Editing a nanobody against Rv3118

The target was Rv3118, an uncharacterized protein from Mycobacterium tuberculosis.

Target sequence: MCSGPKQGLTLPASVDLEKETVITGRVVDGDGQAVGGAFVRLLDSSDEFTAEVVASATGDFRFFAAPGSWTLRALSAAGNGDAVVQPSGAGIHEVDVKIT

Starting nanobody, numbered sequentially along the chain: QVQLVESGGGLVQAGGSLRLSCAASGISIRDYAMAWYRQDPGKQRALVARISKKGKTYYDDSVKGRFTISRDNAKNTVHLQMNSLKPEDTAVYYCNADSERLRGFYWGQGTQVTVSS

All structures and binding effects described here are computed predictions, and none was measured experimentally.

The first round made two CDR3 edits, Arg103→Gln and Phe105→Leu. The binder's Arg103 had only grazed the target's Asn80, while Phe105 lay against the target's Arg41 and Leu75. With both swapped in, the binder was predicted to bind much like the starting design, which remained the running best. Gln103 still just brushed Asn80, and Leu105 kept Leu75 but lost Arg41. The binder's Leu102 gained contact with the target's Arg73 and Asn80, so gains and losses may have cancelled.

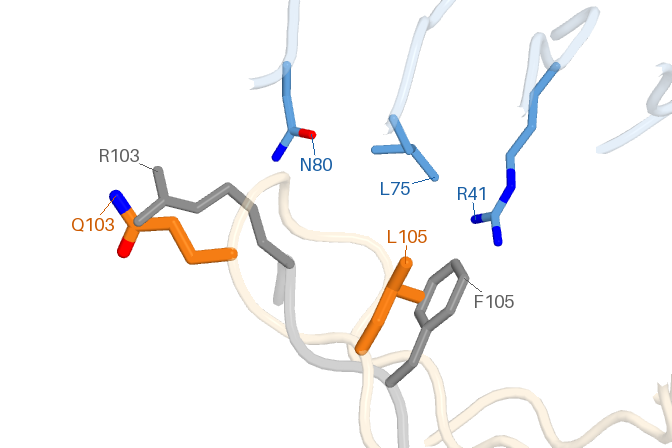
Phe105→Leu and Arg103→Gln beside target Arg41, Leu75 and Asn80, with old side chains gray, new ones orange and target residues blue. Dashes in these pictures mark polar contacts in a single prediction; the text counts only contacts that most of the models share.

Round two combined Tyr58→Asp, Asp98→Ser and Phe105→Ser. Tyr58, in CDR2, had rested on the target's Phe49 and Ala51, and Asp98, in CDR3, had formed a salt bridge with its Arg41, beside Phe105. The binder bearing these edits was predicted to fall far short of the running best. It could not be placed reliably on the target, plausibly because two aromatic faces and a charge pair disappeared together.

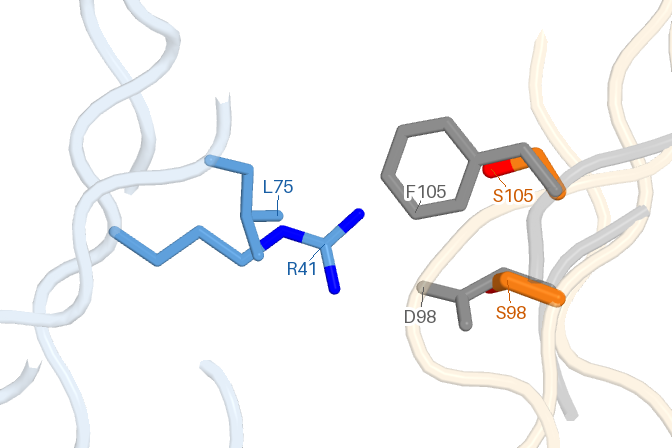
Phe105→Ser and Asp98→Ser, laid onto the earlier pose, with target Arg41 and Leu75.

Next came Arg50→Lys, Tyr58→Lys and Asp98→Gln. Like Tyr58, the binder's Arg50 in CDR2 had leaned on the target's Phe49, and it sat near the similarly charged Arg41, Asp98's partner. This variant's affinity was estimated to be far lower than that of the running best, and no convincing complex emerged. Removing an acid and adding a base near Arg41 may have hurt, as may disturbing the packing around Phe49.

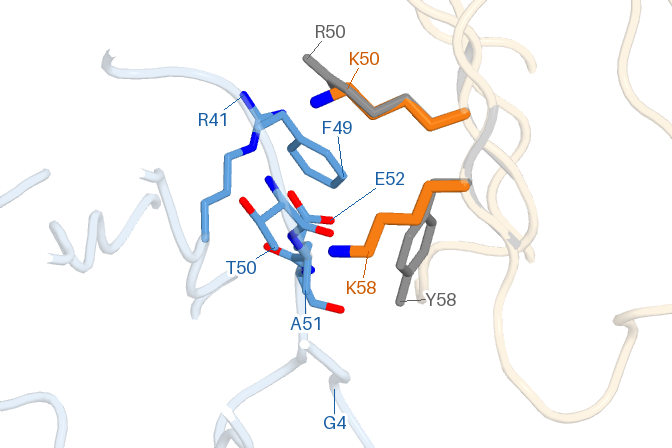
Tyr58→Lys and Arg50→Lys, laid onto the earlier pose, with target residues including Arg41, Phe49, Ala51 and Glu52.

Round four brought Ile29→Val in CDR1 together with Arg103→Tyr and Gly104→Lys in CDR3. Of the old residues, only Arg103 had touched the target, lightly, at Asn80. The model said these edits strengthened the interface, and the variant became the running best. Tyr103 lay across the target's Arg73, Leu75 and Asn80 and hydrogen-bonded to its Asp82, while the binder's Arg101 gained a salt bridge to the target's Asp47. Val29 and Lys104 made no lasting contact. A ring with a polar tip seems well suited to this mixed surface, although the round could not separate the three edits.

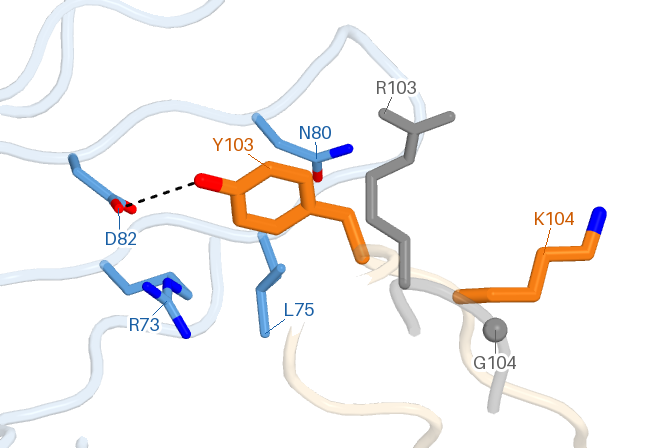
Arg103→Tyr and Gly104→Lys with target Arg73, Leu75, Asn80 and Asp82.

Round five tried Ala33→Pro and Ser99→Asp, at positions with no persistent target contact. Swapping them in gave a stronger predicted binder, and both were carried forward. Neither new residue settled against the target, but the binder's Tyr103 gained a hydrogen bond to the target's Arg73, and the Arg101 salt bridge was lost. The pair may have adjusted the loops indirectly; the contacts alone did not explain the gain.

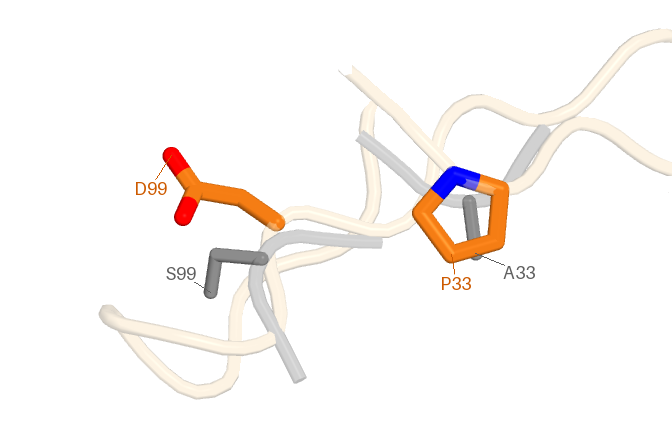
Ala33→Pro and Ser99→Asp, with no target residue close enough to be drawn.

In round six, Asp98→Val and Tyr103→Asp replaced the salt-bridge partner of the target's Arg41 and the ring covering its Arg73, Leu75 and Asn80. The resulting binder underperformed the running best by a wide margin in the prediction, with no dependable binding mode. Valine cannot pair with a charge, and a short aspartate would cover little of Leu75 while bringing negative charge toward the target's Asp82. Either could have contributed.

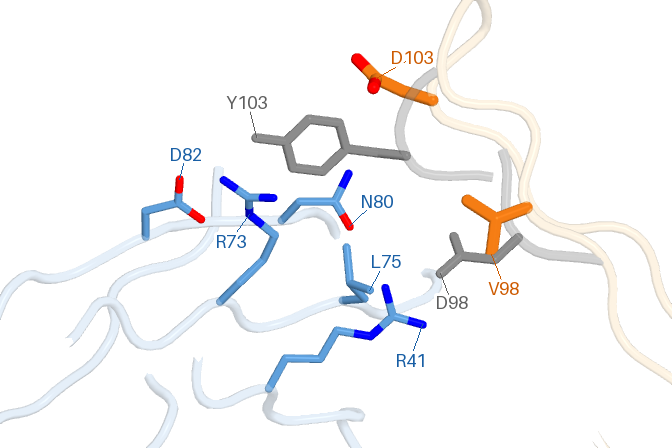
Tyr103→Asp and Asp98→Val, laid onto the earlier pose, with target Arg41, Arg73, Leu75, Asn80 and Asp82.

Round seven made Tyr58→Ser, Asp98→Tyr and Phe105→Tyr. The old residues had met the target at Phe49 and Ala51, at Arg41, and at Phe39, Arg41 and Leu75, respectively. Estimated affinity was far below that of the running best, and the binder's placement was uncertain. Besides the loss of a ring and a salt bridge, two tyrosines may have crowded Arg41.

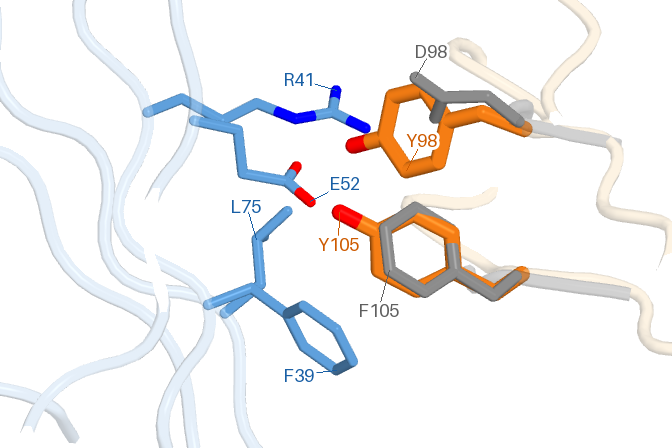
Phe105→Tyr and Asp98→Tyr, laid onto the earlier pose, with target Phe39, Arg41, Glu52 and Leu75.

Round eight tested Arg101→Lys alone, at a CDR3 position that by then had no regular partner on the target. The model said the edit left the interface about as strong, and the running best kept its arginine. Lys101 also stayed clear, so exchanging one positive side chain for another probably mattered little.

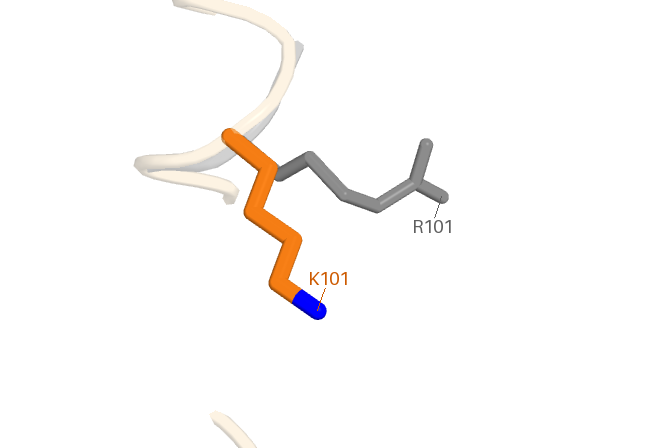
Arg101→Lys, with no target residue near enough to be drawn.

Round nine joined Arg50→Met, Glu100→Leu and Tyr103→Thr. Arg50 had rested on the target's Phe49, Glu100 had skimmed its Arg41, and Tyr103 had spanned its Arg73, Leu75 and Asn80. With these swapped in, the binder came out far weaker in the prediction and found no reliable orientation. Threonine is probably too small to replace the ring, but any of the edits could have been responsible.

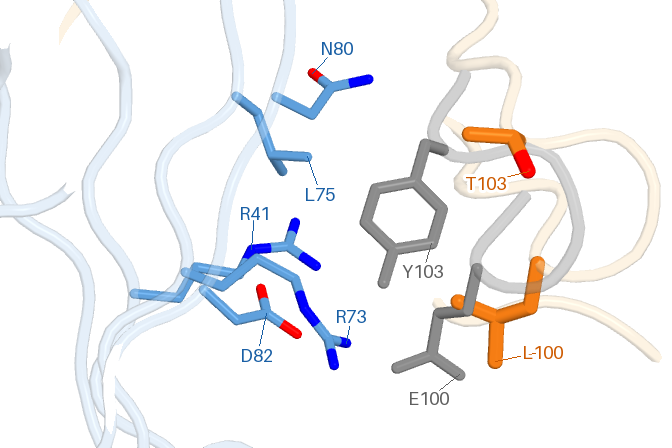
Tyr103→Thr and Glu100→Leu, laid onto the earlier pose, with target Arg41, Arg73, Leu75, Asn80 and Asp82.

Round ten isolated Tyr103→Ser, changing the residue that packed against the target's Arg73, Leu75 and Asn80 and hydrogen-bonded to Arg73. The binder bearing it was predicted to underperform the running best. It still docked, but Ser103 offered only a backbone hydrogen bond to Asn80. The tyrosine's broad face and long reach therefore appeared to matter, and a hydroxyl on a short side chain could not replace them.

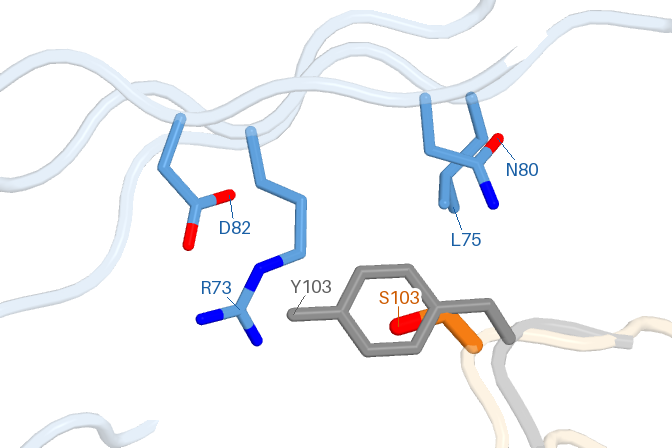
Tyr103→Ser with target Arg73, Leu75, Asn80 and Asp82.

Round eleven paired Tyr58→Ser with Phe105→Asp. One ring had lain on the target's Phe49 and Ala51, the other on its Phe39, Arg41 and Leu75. The variant's affinity was estimated to be much lower than that of the running best, and its position on the target was unresolved. Although aspartate might seem a match for Arg41, a charge beside Phe39 and Leu75 is probably costly, and packing on Phe49 would have suffered too.

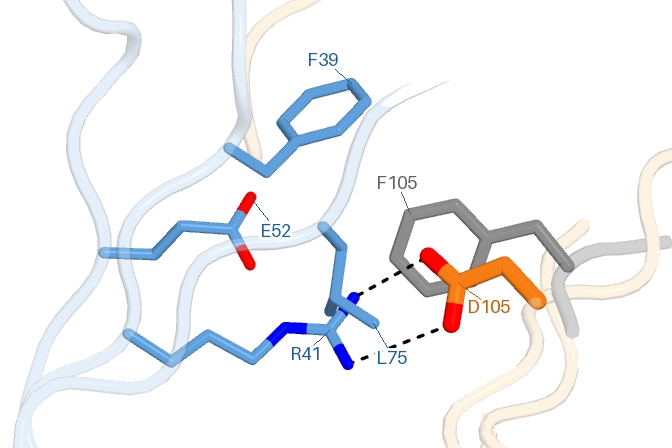
Phe105→Asp with target Phe39, Arg41, Glu52 and Leu75.

Round twelve applied Tyr58→Asn, Asp98→Tyr and Tyr103→Ser, at the binder's contacts with the target's Phe49, Arg41 and the Arg73 patch, respectively. The model said these edits greatly weakened the interface, and it offered no trustworthy complex. Since Ser103 alone had done less damage, the edits at 58 and 98, singly or together, probably added to the loss.

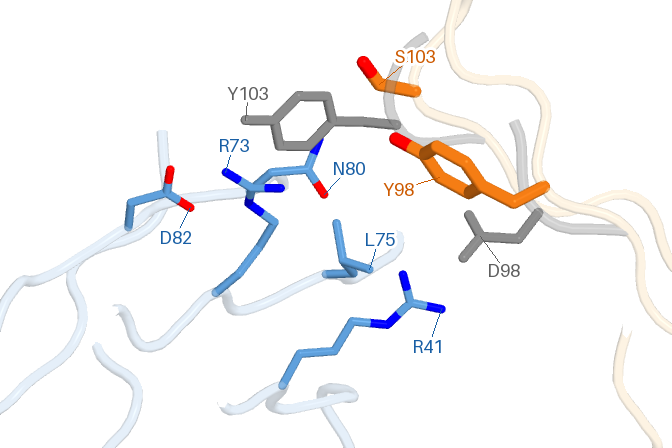
Tyr103→Ser and Asp98→Tyr, laid onto the earlier pose, with target Arg41, Arg73, Leu75, Asn80 and Asp82.

Round thirteen introduced Arg50→Phe, Asp98→Trp and Tyr103→Trp, where the old side chains had engaged the target's Phe49, Arg41 and the Arg73 patch. Swapping in these aromatics produced a far weaker predicted binder with no well-defined docking. The extra hydrophobic area evidently did not compensate, perhaps because the rings were too bulky or could not reproduce the polar interactions.

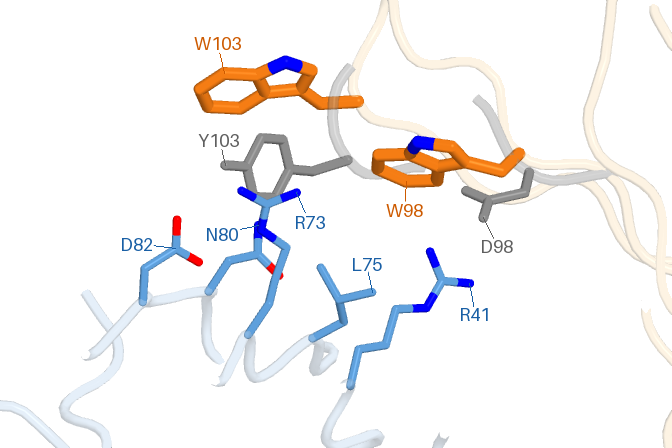
Tyr103→Trp and Asp98→Trp, laid onto the earlier pose, with target Arg41, Arg73, Leu75, Asn80 and Asp82.

Round fourteen made Phe105→Leu by itself, where the ring had touched the target's Phe39, Arg41 and Leu75. The binder bearing this edit outperformed the running best in the prediction and took its place. Leu105 retained Phe39 and Leu75 and released Arg41, while the binder's Tyr103 now also packed against the target's Asp82. A smaller hydrophobe may have let CDR3 settle more closely. The same edit had brought no net gain in round one, but there it came with Gln103 in a different background.

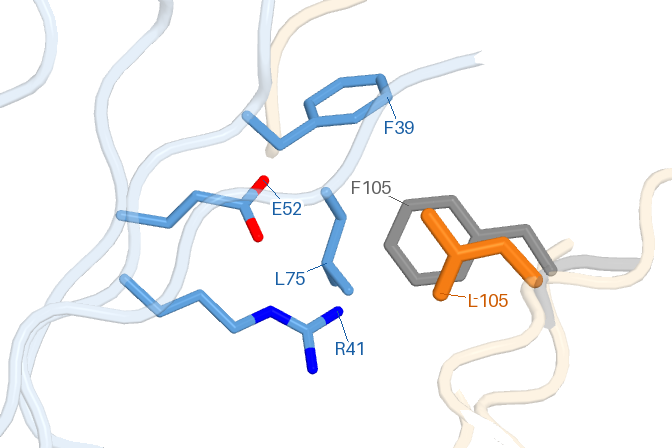
Phe105→Leu with target Phe39, Arg41, Glu52 and Leu75.

Round fifteen combined Asp98→Thr and Tyr103→Arg. Asp98 had been paired with the target's Arg41, and Tyr103 had hydrogen-bonded to its Arg73 and Asp82 while covering Leu75 and Asn80. The variant's affinity was estimated to be lower than that of the running best. Thr98 packed against and hydrogen-bonded to Arg41, and Arg103 kept much of the packing and formed a salt bridge with Asp82, but sat close to the positive Arg73. That repulsion, the lost charge pair at 98, or both may have outweighed the new bonds.

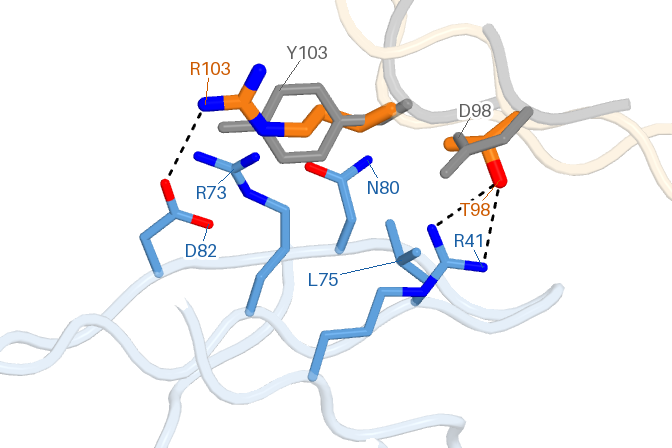
Tyr103→Arg and Asp98→Thr with target Arg41, Arg73, Leu75, Asn80 and Asp82.

Round sixteen tested Arg50→Met alone, replacing the residue that lay on the target's Phe49 near its like-charged Arg41. The model said this edit severely weakened the interface, leaving no credible bound arrangement. Removing the apparent repulsion was thus no help. Arginine's flat guanidinium group may have stacked on Phe49 or supported neighbouring binder residues, though the contacts did not fully account for so large a loss.

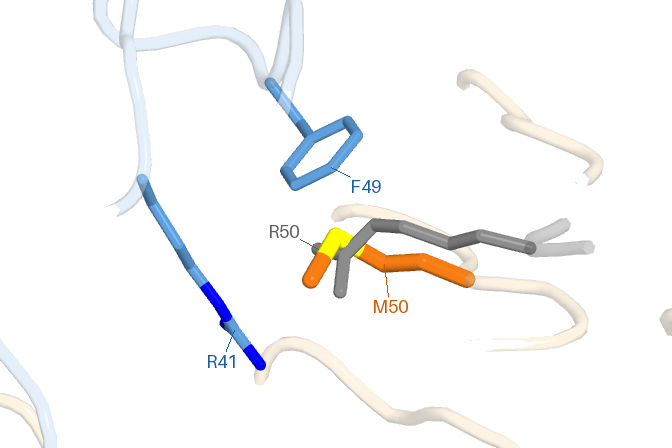
Arg50→Met with target Arg41 and Phe49.

The best design overall came from round fourteen and carried Ile29→Val, Ala33→Pro, Ser99→Asp, Arg103→Tyr, Gly104→Lys and Phe105→Leu. It was predicted to bind far better than the starting nanobody, with a confidently modelled interface.

Final sequence: QVQLVESGGGLVQAGGSLRLSCAASGISVRDYPMAWYRQDPGKQRALVARISKKGKTYYDDSVKGRFTISRDNAKNTVHLQMNSLKPEDTAVYYCNADDERLYKLYWGQGTQVTVSS

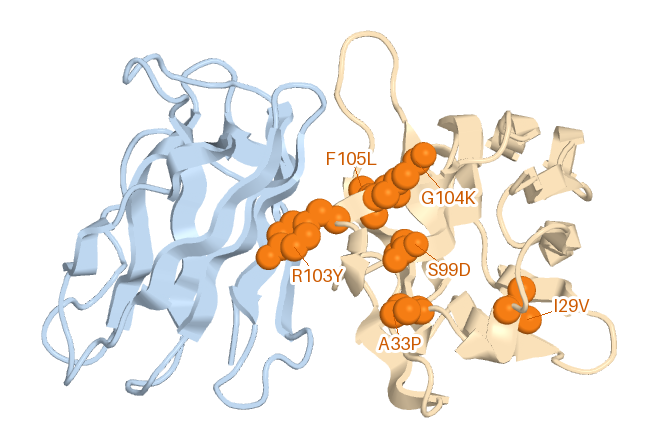
The final complex, with the target pale blue, the binder pale orange and side chains that differ from the start as orange spheres.

On this target, the predictions favor a binder that covers exposed hydrophobic side chains while satisfying the charges between them. In CDR3, they favor tyrosine at 103, lying over the target's Leu75 and Asn80 and hydrogen-bonding to its Arg73 and Asp82, and a modest hydrophobe, leucine, at 105 against its Phe39 and Leu75. Around the target's Phe49, they favor keeping the binder's Arg50, despite the nearby Arg41. Tyr58 on Phe49 and Asp98 opposite Arg41 also look worth keeping: every variant that changed either fared worse, although neither was edited alone.

The framework supplied the rest of the modelled interface and was never varied. The binder's Tyr37, Gln44, Arg45 and Trp107 gathered around the target's Phe39, and its Leu47 met Phe49 and Glu52. Tyr37 also hydrogen-bonded to the target's Glu52, and Gln44 to the backbone of its Gly37. The predictions argue against shrinking binder position 103 or replacing Arg50 with methionine and, less directly, against polar residues at 105 or losing the acid at 98.